# Designing a minibinder against an Ig-like domain-containing protein from Enterobacteriaceae

Target sequence: MVTNNNAVADGQAAIGVAFTVQDGSGNVLPGQDVTITYPAAGGQQSVTVQTDANGVAQTQISSTRAGSVTVTARTNGQTQDTTVTFVANRATAQFSGTPVVTNNNAVADGQAA

Starting binder sequence: SLEREYRRKNIEMAKRLIRVFKEAEKLDPKKRKEAIKKVVDELKKDPFESGIKKQMIQAMESVLKRKDDKKAKKNFQQAYEMAKNLLNELQ

In silico complex, binder last:
């Protein structure tokens, strides 16, 4: 489960992710260790949390990079992935680099000699 | 600008946490948890809020919840690595 998906990539907004864990018969597993990992601009992030009374492990993530992030939960050698998306912050739009002139030396030809 | 101020405050927090974790790593498990609880309490009193701060507090609280010293140490190492990687991202 993903909450607040498409959060702005400003390090302030957070996206919530949750993973439900059961045993082989479908019983909820409270207190089960789940390691949640995802790539981030500064390196891979990892956190180990325990499932709640409903078998749910959850965490909040933030980012300063726009784009899709695959979040992987691992428990008992099993994995489940989900994808979250951070979006660029339009409120801080600014120009970058040097302006480019295309066709800078266009011929001024009313029939130049 | 407001974004530049937020980045600066998150960088300051990450650097502070790295210093705390570097010293706490040398401590026995009980004193390490005491150091972590102290910095969590200080961060919660700070009016600055960010998603990055929420992530760090969450990671540190995961250390405090573990009764088993080996599991607490694993969670501590994850929090320490998280602070370093967050600093790399912000700089």
């Amino acid at each position: 489960m993903v909450t607040n998906n498409n959060a702005v990539a400003d390090g302030q907004a957070a996206i919530g992710v949750a993973f439900t864990v059961q045993d082989g018969s479908g019983n909820v597993l409270p207190g089960q260790d789940v390691t949640i990992t995802y790539p981030a601009a500064g390196g891979q992030q990892s956190v180990t949390v325990q499932t709640d009374a409903n078998g749910v492990a959850q965490t909040q993530i933030s980012s300063t990079r726009a784009g899709s992030v695959t979040v992987t939960a691992r428990t008992n050698g099993q994995t489940q992935d989900t994808t979250v998306t951070f979006v660029a912050n339009r409120a801080t739009a600014q120009f970058s680099g040097t302006p480019v002139v295309t066709n800078n030396n266009a011929v001024a030809d009313g029939q130049a000699a | 600008s407001l974004e530049r101020e937020y980045r600066r405050k998150n960088i300051e927090m990450a650097k502070r946490l790295i210093r705390v974790f570097k010293e706490a790593e040398k401590l026995d498990p009980k004193k390490r948890k005491e150091a972590i609880k102290k910095v969590v309490d200080e961060l919660k009193k700070d009016p600055f809020e960010s998603g990055i701060k929420k992530q760090m507090i969450q990671a540190m609280e995961s250390v405090l919840k573990r009764k088993d010293d080996k599991k607490a140490k694993k969670n501590f190492q994850q929090a320490y690595e998280m602070a370093k990687n967050l600093l790399n991202e912000l700089q």

All structures and effects described here are predictions from a structural model, and none has been verified by experiment.

## 1. Gln78Leu and Leu86Asn

The model predicts greatly impaired binding when Gln78Leu and Leu86Asn enter the starting binder, the first parent. On binder helix 4, Gln78 hydrogen-bonds to target Ser46 and to both the side chain and backbone of target Thr48. Leucine cannot form these bonds and only rests against target Val47. Asn86 gains a hydrogen bond to target Gln45, which apparently does not compensate. The parent is retained.

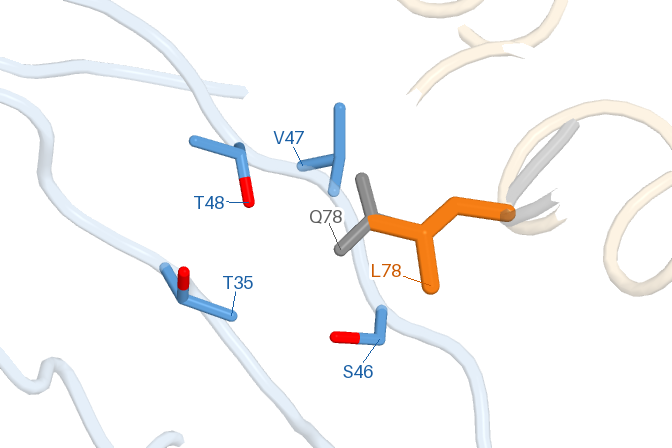
Gln78Leu beside target Ser46, Val47 and Thr48, with the old side chain in gray, the new one in orange and target residues in blue. These views use one predicted model apiece and draw its polar contacts as dashes; the text follows the consensus of the predictions, so the two can differ.

## 2. Lys71Arg and Glu81Asp

Lys71Arg with Glu81Asp probably brings a loss in predicted affinity. Both substitutions lie on helix 4 and preserve charge, yet Arg71 fails to reproduce the lysine's salt bridge to target Asp33. Position 81 only grazes target Gln45 in either form, so the missing bridge is the likelier cause. The parent stays.

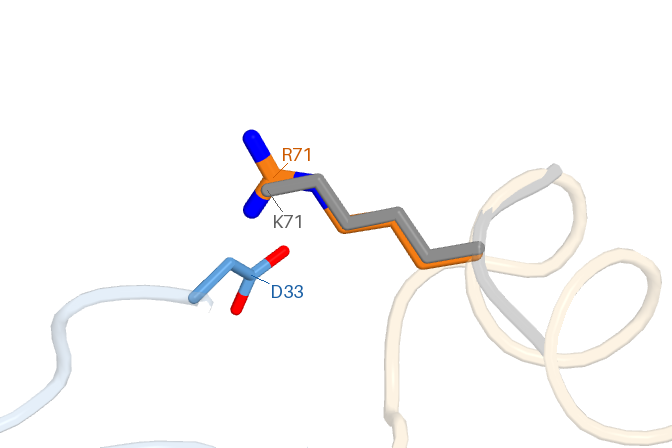
Lys71Arg near target Asp33.

## 3. Ser62Leu and Glu81Gln

The computed effect of Ser62Leu with Glu81Gln is to strengthen binding. On helix 3, the small Ser62 hardly reaches the target, whereas leucine extends to target Val49, plausibly burying nonpolar surface. Gln81 remains peripheral, while binder Asn75, Asn85 and Asn88 gain hydrogen bonds to the target backbone. Neither substitution can be credited alone, and both pass into the new parent.

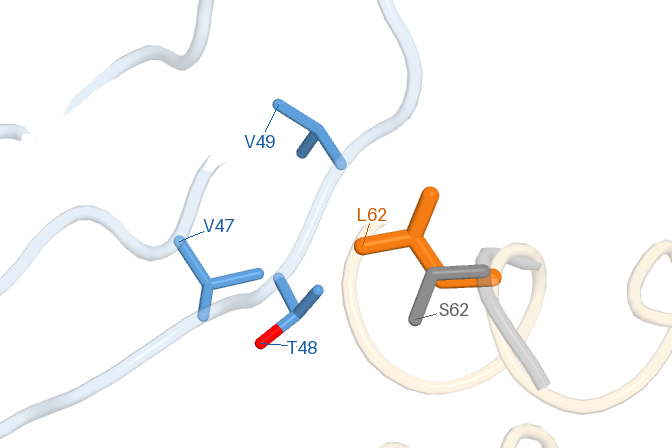
Ser62Leu beside target Val47, Thr48 and Val49.

## 4. Val63Ala and Gln78Glu

Introduced into the parent, Val63Ala and Gln78Glu produce a predicted gain in binding. Glutamate, similar in shape to glutamine, keeps the hydrogen bonds to target Thr48 and fits more closely against it. Position 63 makes no lasting contact in either form, although binder Gln55, on the same helix, now settles against target Tyr38 and Val47. The source of the gain is uncertain. Both substitutions are carried forward.

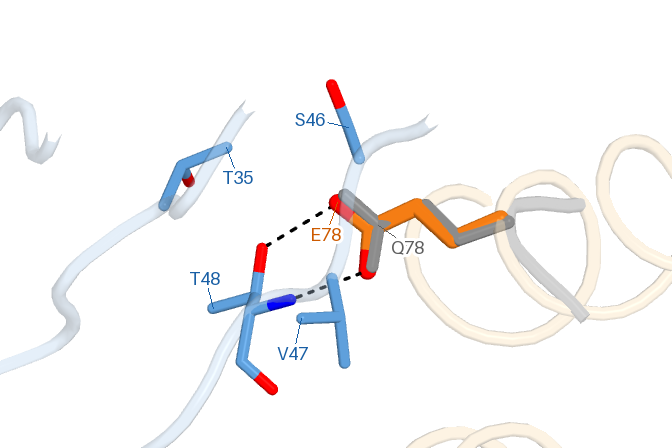
Gln78Glu beside target Ser46, Val47 and Thr48.

## 5. Asn75Glu and Glu78Lys

Asn75Glu with Glu78Lys probably impairs binding severely, according to the model. Lys78 still hydrogen-bonds to the side chain of target Thr48, but loses the backbone bond and the close fit along target Ser46 to Thr48. A lysine amine can only donate hydrogen bonds, which may suit this strand poorly. Position 75 is marginal before and after. Neither substitution is kept.

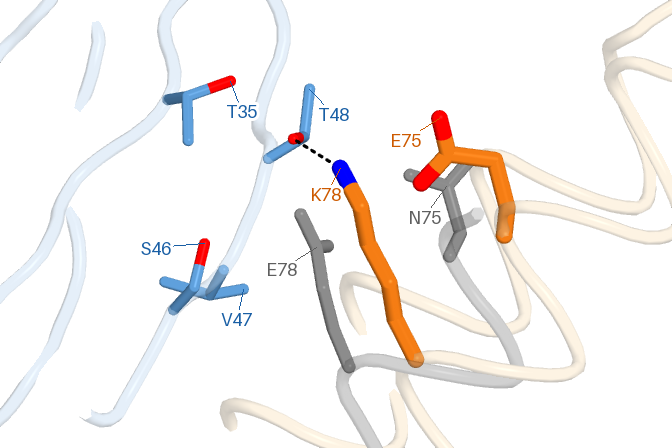
Glu78Lys and Asn75Glu near target Ser46, Val47 and Thr48.

## 6. Gln58Glu and Glu78Asn

For Gln58Glu with Glu78Asn, the model returns much weaker binding. On helix 3, binder Gln58 lies against target Val49 and hydrogen-bonds to target Thr59 and the backbone of target Gln58. Glutamate, lacking the amide donor, loses these contacts. The shorter Asn78 bonds to the target backbone but misses the hydroxyl of target Thr48. Either change could be responsible, and the parent stands.

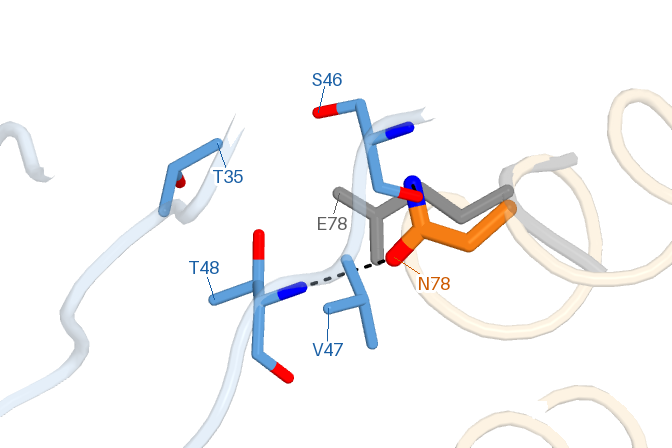
Glu78Asn beside target Ser46, Val47 and Thr48.

## 7. Tyr6Phe and Glu78Gln

Tyr6Phe with Glu78Gln probably makes no real difference to predicted affinity. On helix 1, phenylalanine covers target Gly11 and Gln12 as tyrosine does. Gln78 likewise reproduces the contacts of glutamate, suggesting that reach and hydrogen bonding matter more here than negative charge. The parent is unchanged.

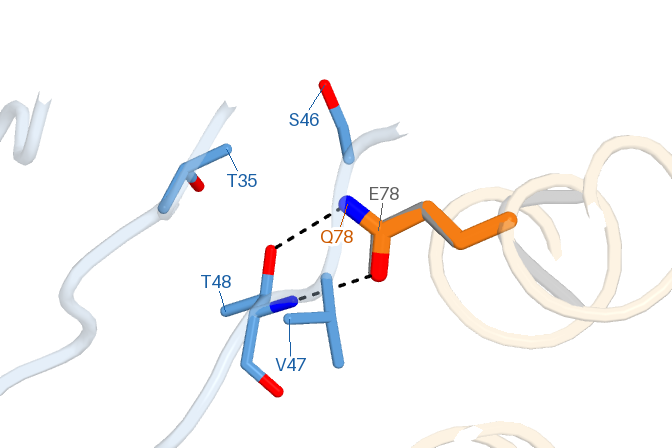
Glu78Gln beside target Ser46, Val47 and Thr48.

## 8. Ala59Met and Lys74Glu

The modelled effect of Ala59Met with Lys74Glu is to weaken binding greatly. Met59 reaches from helix 3 to target Val47, but binder Met82 loses contact with that valine and binder Gln55 leaves target Tyr38, which may reflect crowding. On helix 4, Glu74 gives up the lysine's hydrogen bond to target Thr35. Both substitutions are discarded.

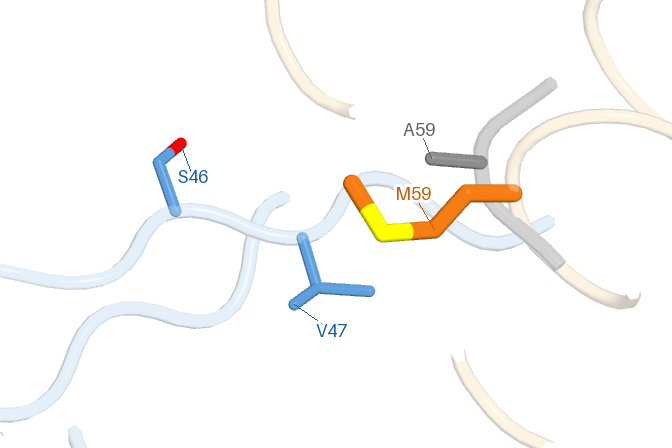
Ala59Met beside target Ser46 and Val47.

## 9. Leu62Ser and Arg66Glu

Placed in the parent, Leu62Ser and Arg66Glu produce a large predicted loss in binding. The model finds no reliable arrangement of the complex, so only the old contacts can be read. Leu62 lies against target Thr48 and Gln50, and the binder loop residue Arg66 forms a salt bridge with target Asp33. Since the starting binder accommodates Ser62, repulsion between Glu66 and that aspartate is a reasonable suspect. The parent is retained.

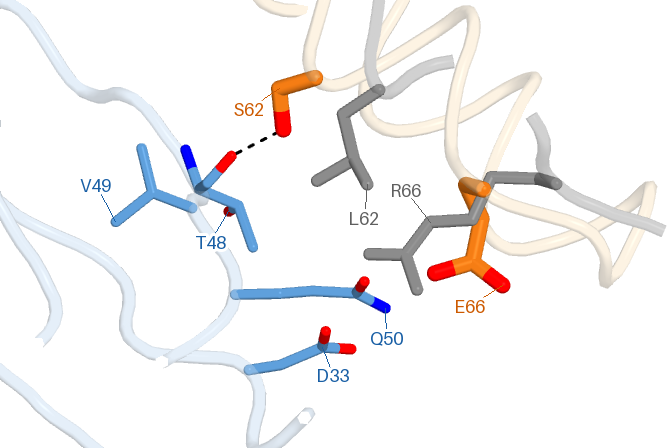
Leu62Ser and Arg66Glu with target Asp33, Thr48, Val49 and Gln50.

## 10. Phe48Met and Gln55Arg

Phe48Met with Gln55Arg is expected to impair binding sharply. Binder loop position 48 has no persistent contact in either form. Arg55 preserves the glutamine's hydrogen bonds to target Tyr38 and the Gln60 backbone, but exchanges contacts with target Val47 and Thr59 for ones with target Gln60 and Ile61. The longer, charged side chain may fit this site poorly. The parent stays.

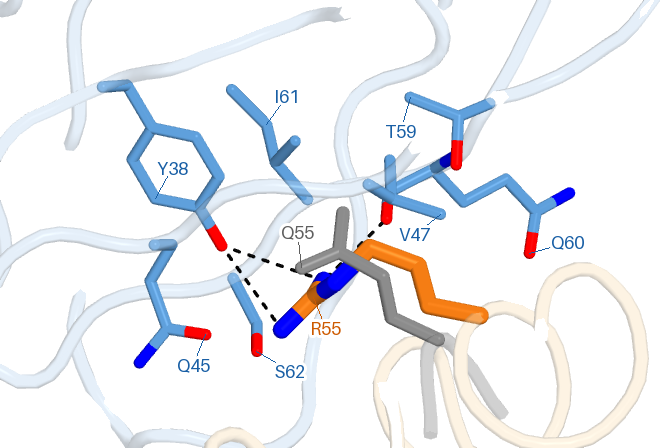
Gln55Arg among target Tyr38, Val47, Thr59, Gln60 and Ile61.

## 11. Ile52Tyr and Glu78Gln

The model predicts improved binding for Ile52Tyr with Glu78Gln. Ile52, on helix 3, only skims the target, whereas the broad tyrosine ring meets the target loop residues Gly11 and Ser62. Binder Glu3, Tyr6 and Asn10 also gain contacts with target Asp10 and Gly11. Gln78 keeps its bonds to target Thr48, and because this substitution appears neutral in design 7, the tyrosine is the likelier contributor. This design becomes the parent.

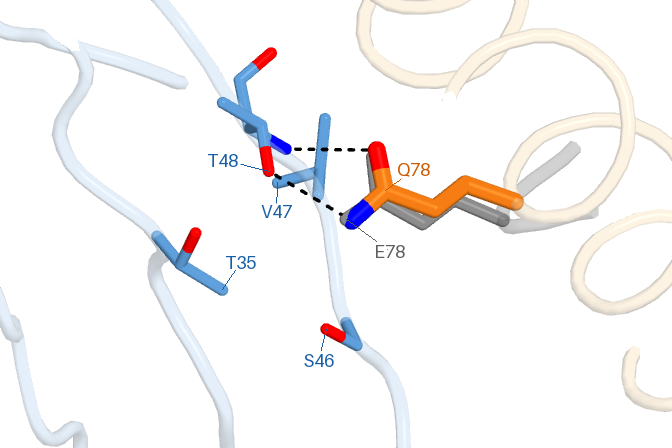
Glu78Gln with target Thr35, Ser46, Val47 and Thr48.

## 12. Gln78Leu and Met82Tyr

Gln78Leu with Met82Tyr probably causes a large loss in predicted affinity. No dependable placement of the binder emerges. As in design 1, leucine cannot supply the hydrogen bonds to target Thr48. A rigid tyrosine may also be too bulky where the flexible Met82 of helix 4 lies against target Gln45 and Val47. Neither substitution is kept.

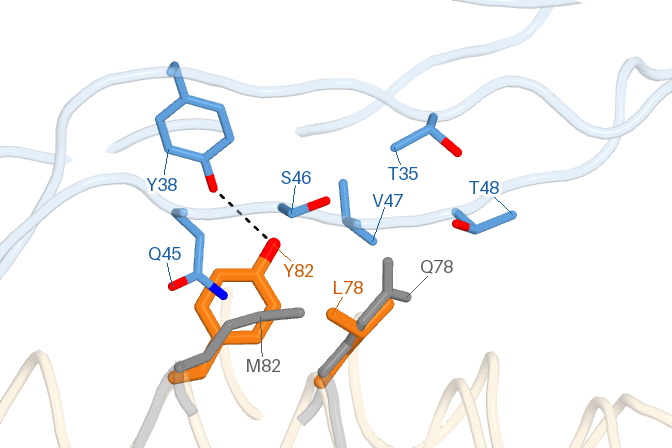
Gln78Leu and Met82Tyr near target Gln45, Val47 and Thr48.

## 13. Phe48Ala and Glu49Asp

Phe48Ala with Glu49Asp leaves computed binding about as it is. In this binder loop, Phe48 now touches target Gln12 and the Glu49 backbone hydrogen-bonds to it. Both contacts fade with the substitutions, while binder Ser50 moves against the same glutamine. The loop's contacts therefore seem replaceable. The parent is unchanged.

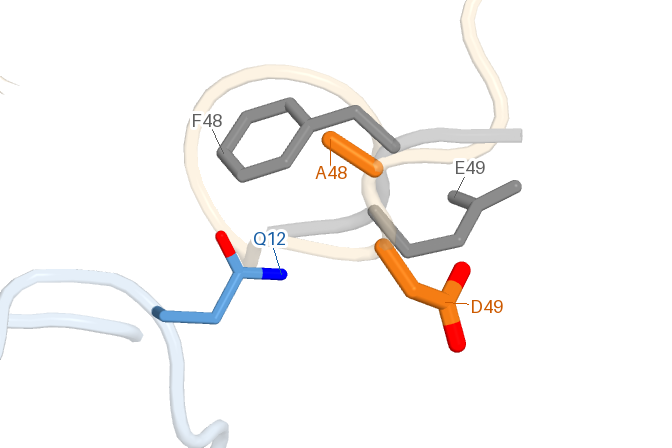
Phe48Ala and Glu49Asp near target Gln12.

## 14. Gln58Met and Arg66Lys

Added to the parent, Gln58Met and Arg66Lys produce a steep predicted loss in binding. Lys66 preserves the salt bridge to target Asp33. Met58 is close to glutamine in size but lacks its amide, and loses both the hydrogen bonds to target Gln58 and Thr59 and the contact with target Val49. This points toward position 58, without isolating it. The parent stands.

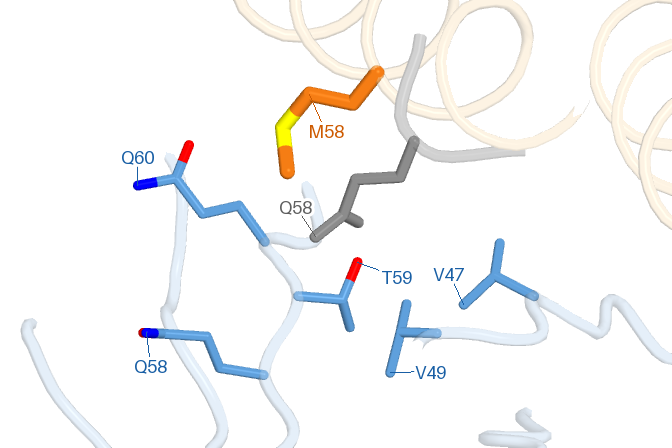
Gln58Met beside target Val49, Gln58, Thr59 and Gln60.

## 15. Tyr6Phe and Glu89Val

Tyr6Phe with Glu89Val probably impairs binding greatly in the model. Near the end of helix 4, Glu89 hydrogen-bonds to the side chain and backbone of target Thr64, whereas valine keeps only the contact with target Ala41. Phe6 shifts from target Asp10 toward Gly11. Since Tyr6Phe is tolerated in design 7, the lost carboxylate is the more plausible cause. Both substitutions are dropped.

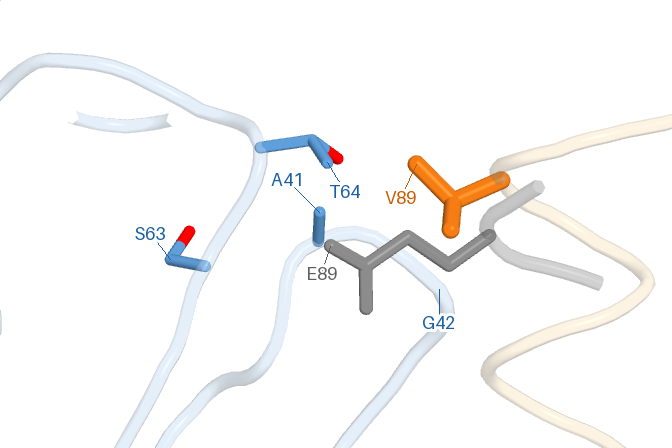
Glu89Val near target Ala41 and Thr64.

## 16. Lys65Ser and Asn88Ser

The prediction for Lys65Ser with Asn88Ser is weaker binding. On helix 3, Ser65 loses the lysine's hydrogen bond to target Gln50. On helix 4, Ser88 loses the asparagine's bond to the backbone of target Gly42, and binder Asn85 also loosens from that loop. Serine is polar but seems too short at both sites. The parent is retained.

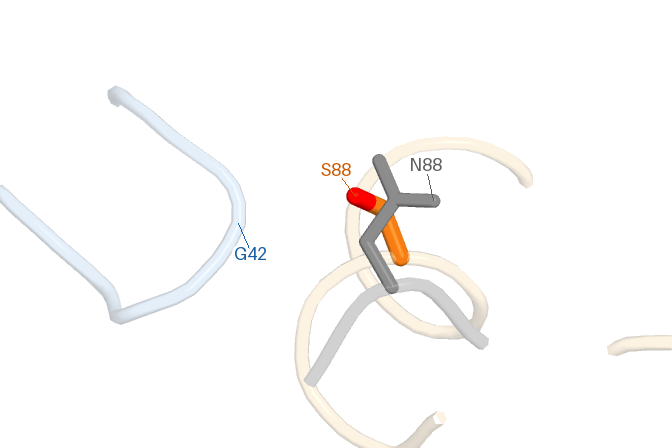
Asn88Ser beside target Gly42.

## 17. Ser1His and Gln58Met

Ser1His with Gln58Met probably brings a large loss in modelled affinity. The binder's first residue only brushes target Thr92 in either form. Met58 keeps contact with target Val49 this time, but again lacks the hydrogen bonds to target Gln58 and Thr59. Together with design 14, this suggests that nonpolar contact cannot replace the amide. The parent stays.

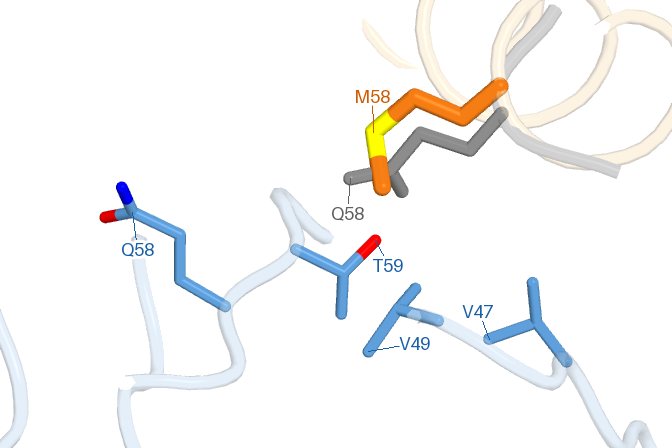
Gln58Met with target Val47, Val49, Gln58 and Thr59.

## What the predictions favor

Design 11 is the best overall, with a confidently modelled interface and much stronger predicted binding than the starting binder. It carries Ile52Tyr, Ser62Leu, Val63Ala and Glu81Gln, with position 78 restored to glutamine.

Final binder sequence: SLEREYRRKNIEMAKRLIRVFKEAEKLDPKKRKEAIKKVVDELKKDPFESGYKKQMIQAMELALKRKDDKKAKKNFQQAYQMAKNLLNELQ

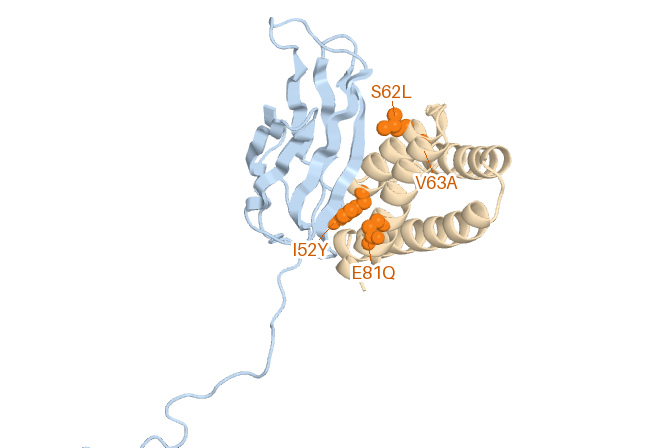
The final complex, with the target in pale blue, the binder in pale orange and side chains that differ from the start as orange spheres.

The predictions favor polar side chains of the proper reach along the target's strands, although paired substitutions make each assignment an inference. Binder position 78 suits glutamine or glutamate, which bond to both the backbone and hydroxyl of target Thr48. Glutamines at binder positions 55 and 58 engage target Tyr38 and the stretch from Gln58 to Gln60.

Around this center, the model favors a positive binder residue 66 facing target Asp33, Lys65 reaching target Gln50, Asn88 at target Gly42 and Glu89 at target Thr64. Added bulk appears useful where the binder previously falls short, as with Tyr52 and Leu62, while its loop positions 48 and 49 seem tolerant.

The binder changes to avoid are nonpolar replacements at 58, 78 or 89, lysine or asparagine at 78, an acid at 58 or 66, and shortening at 65 and 88. Larger residues at 55, 59 and 82, and arginine at 71, also appear only in designs predicted to bind more weakly.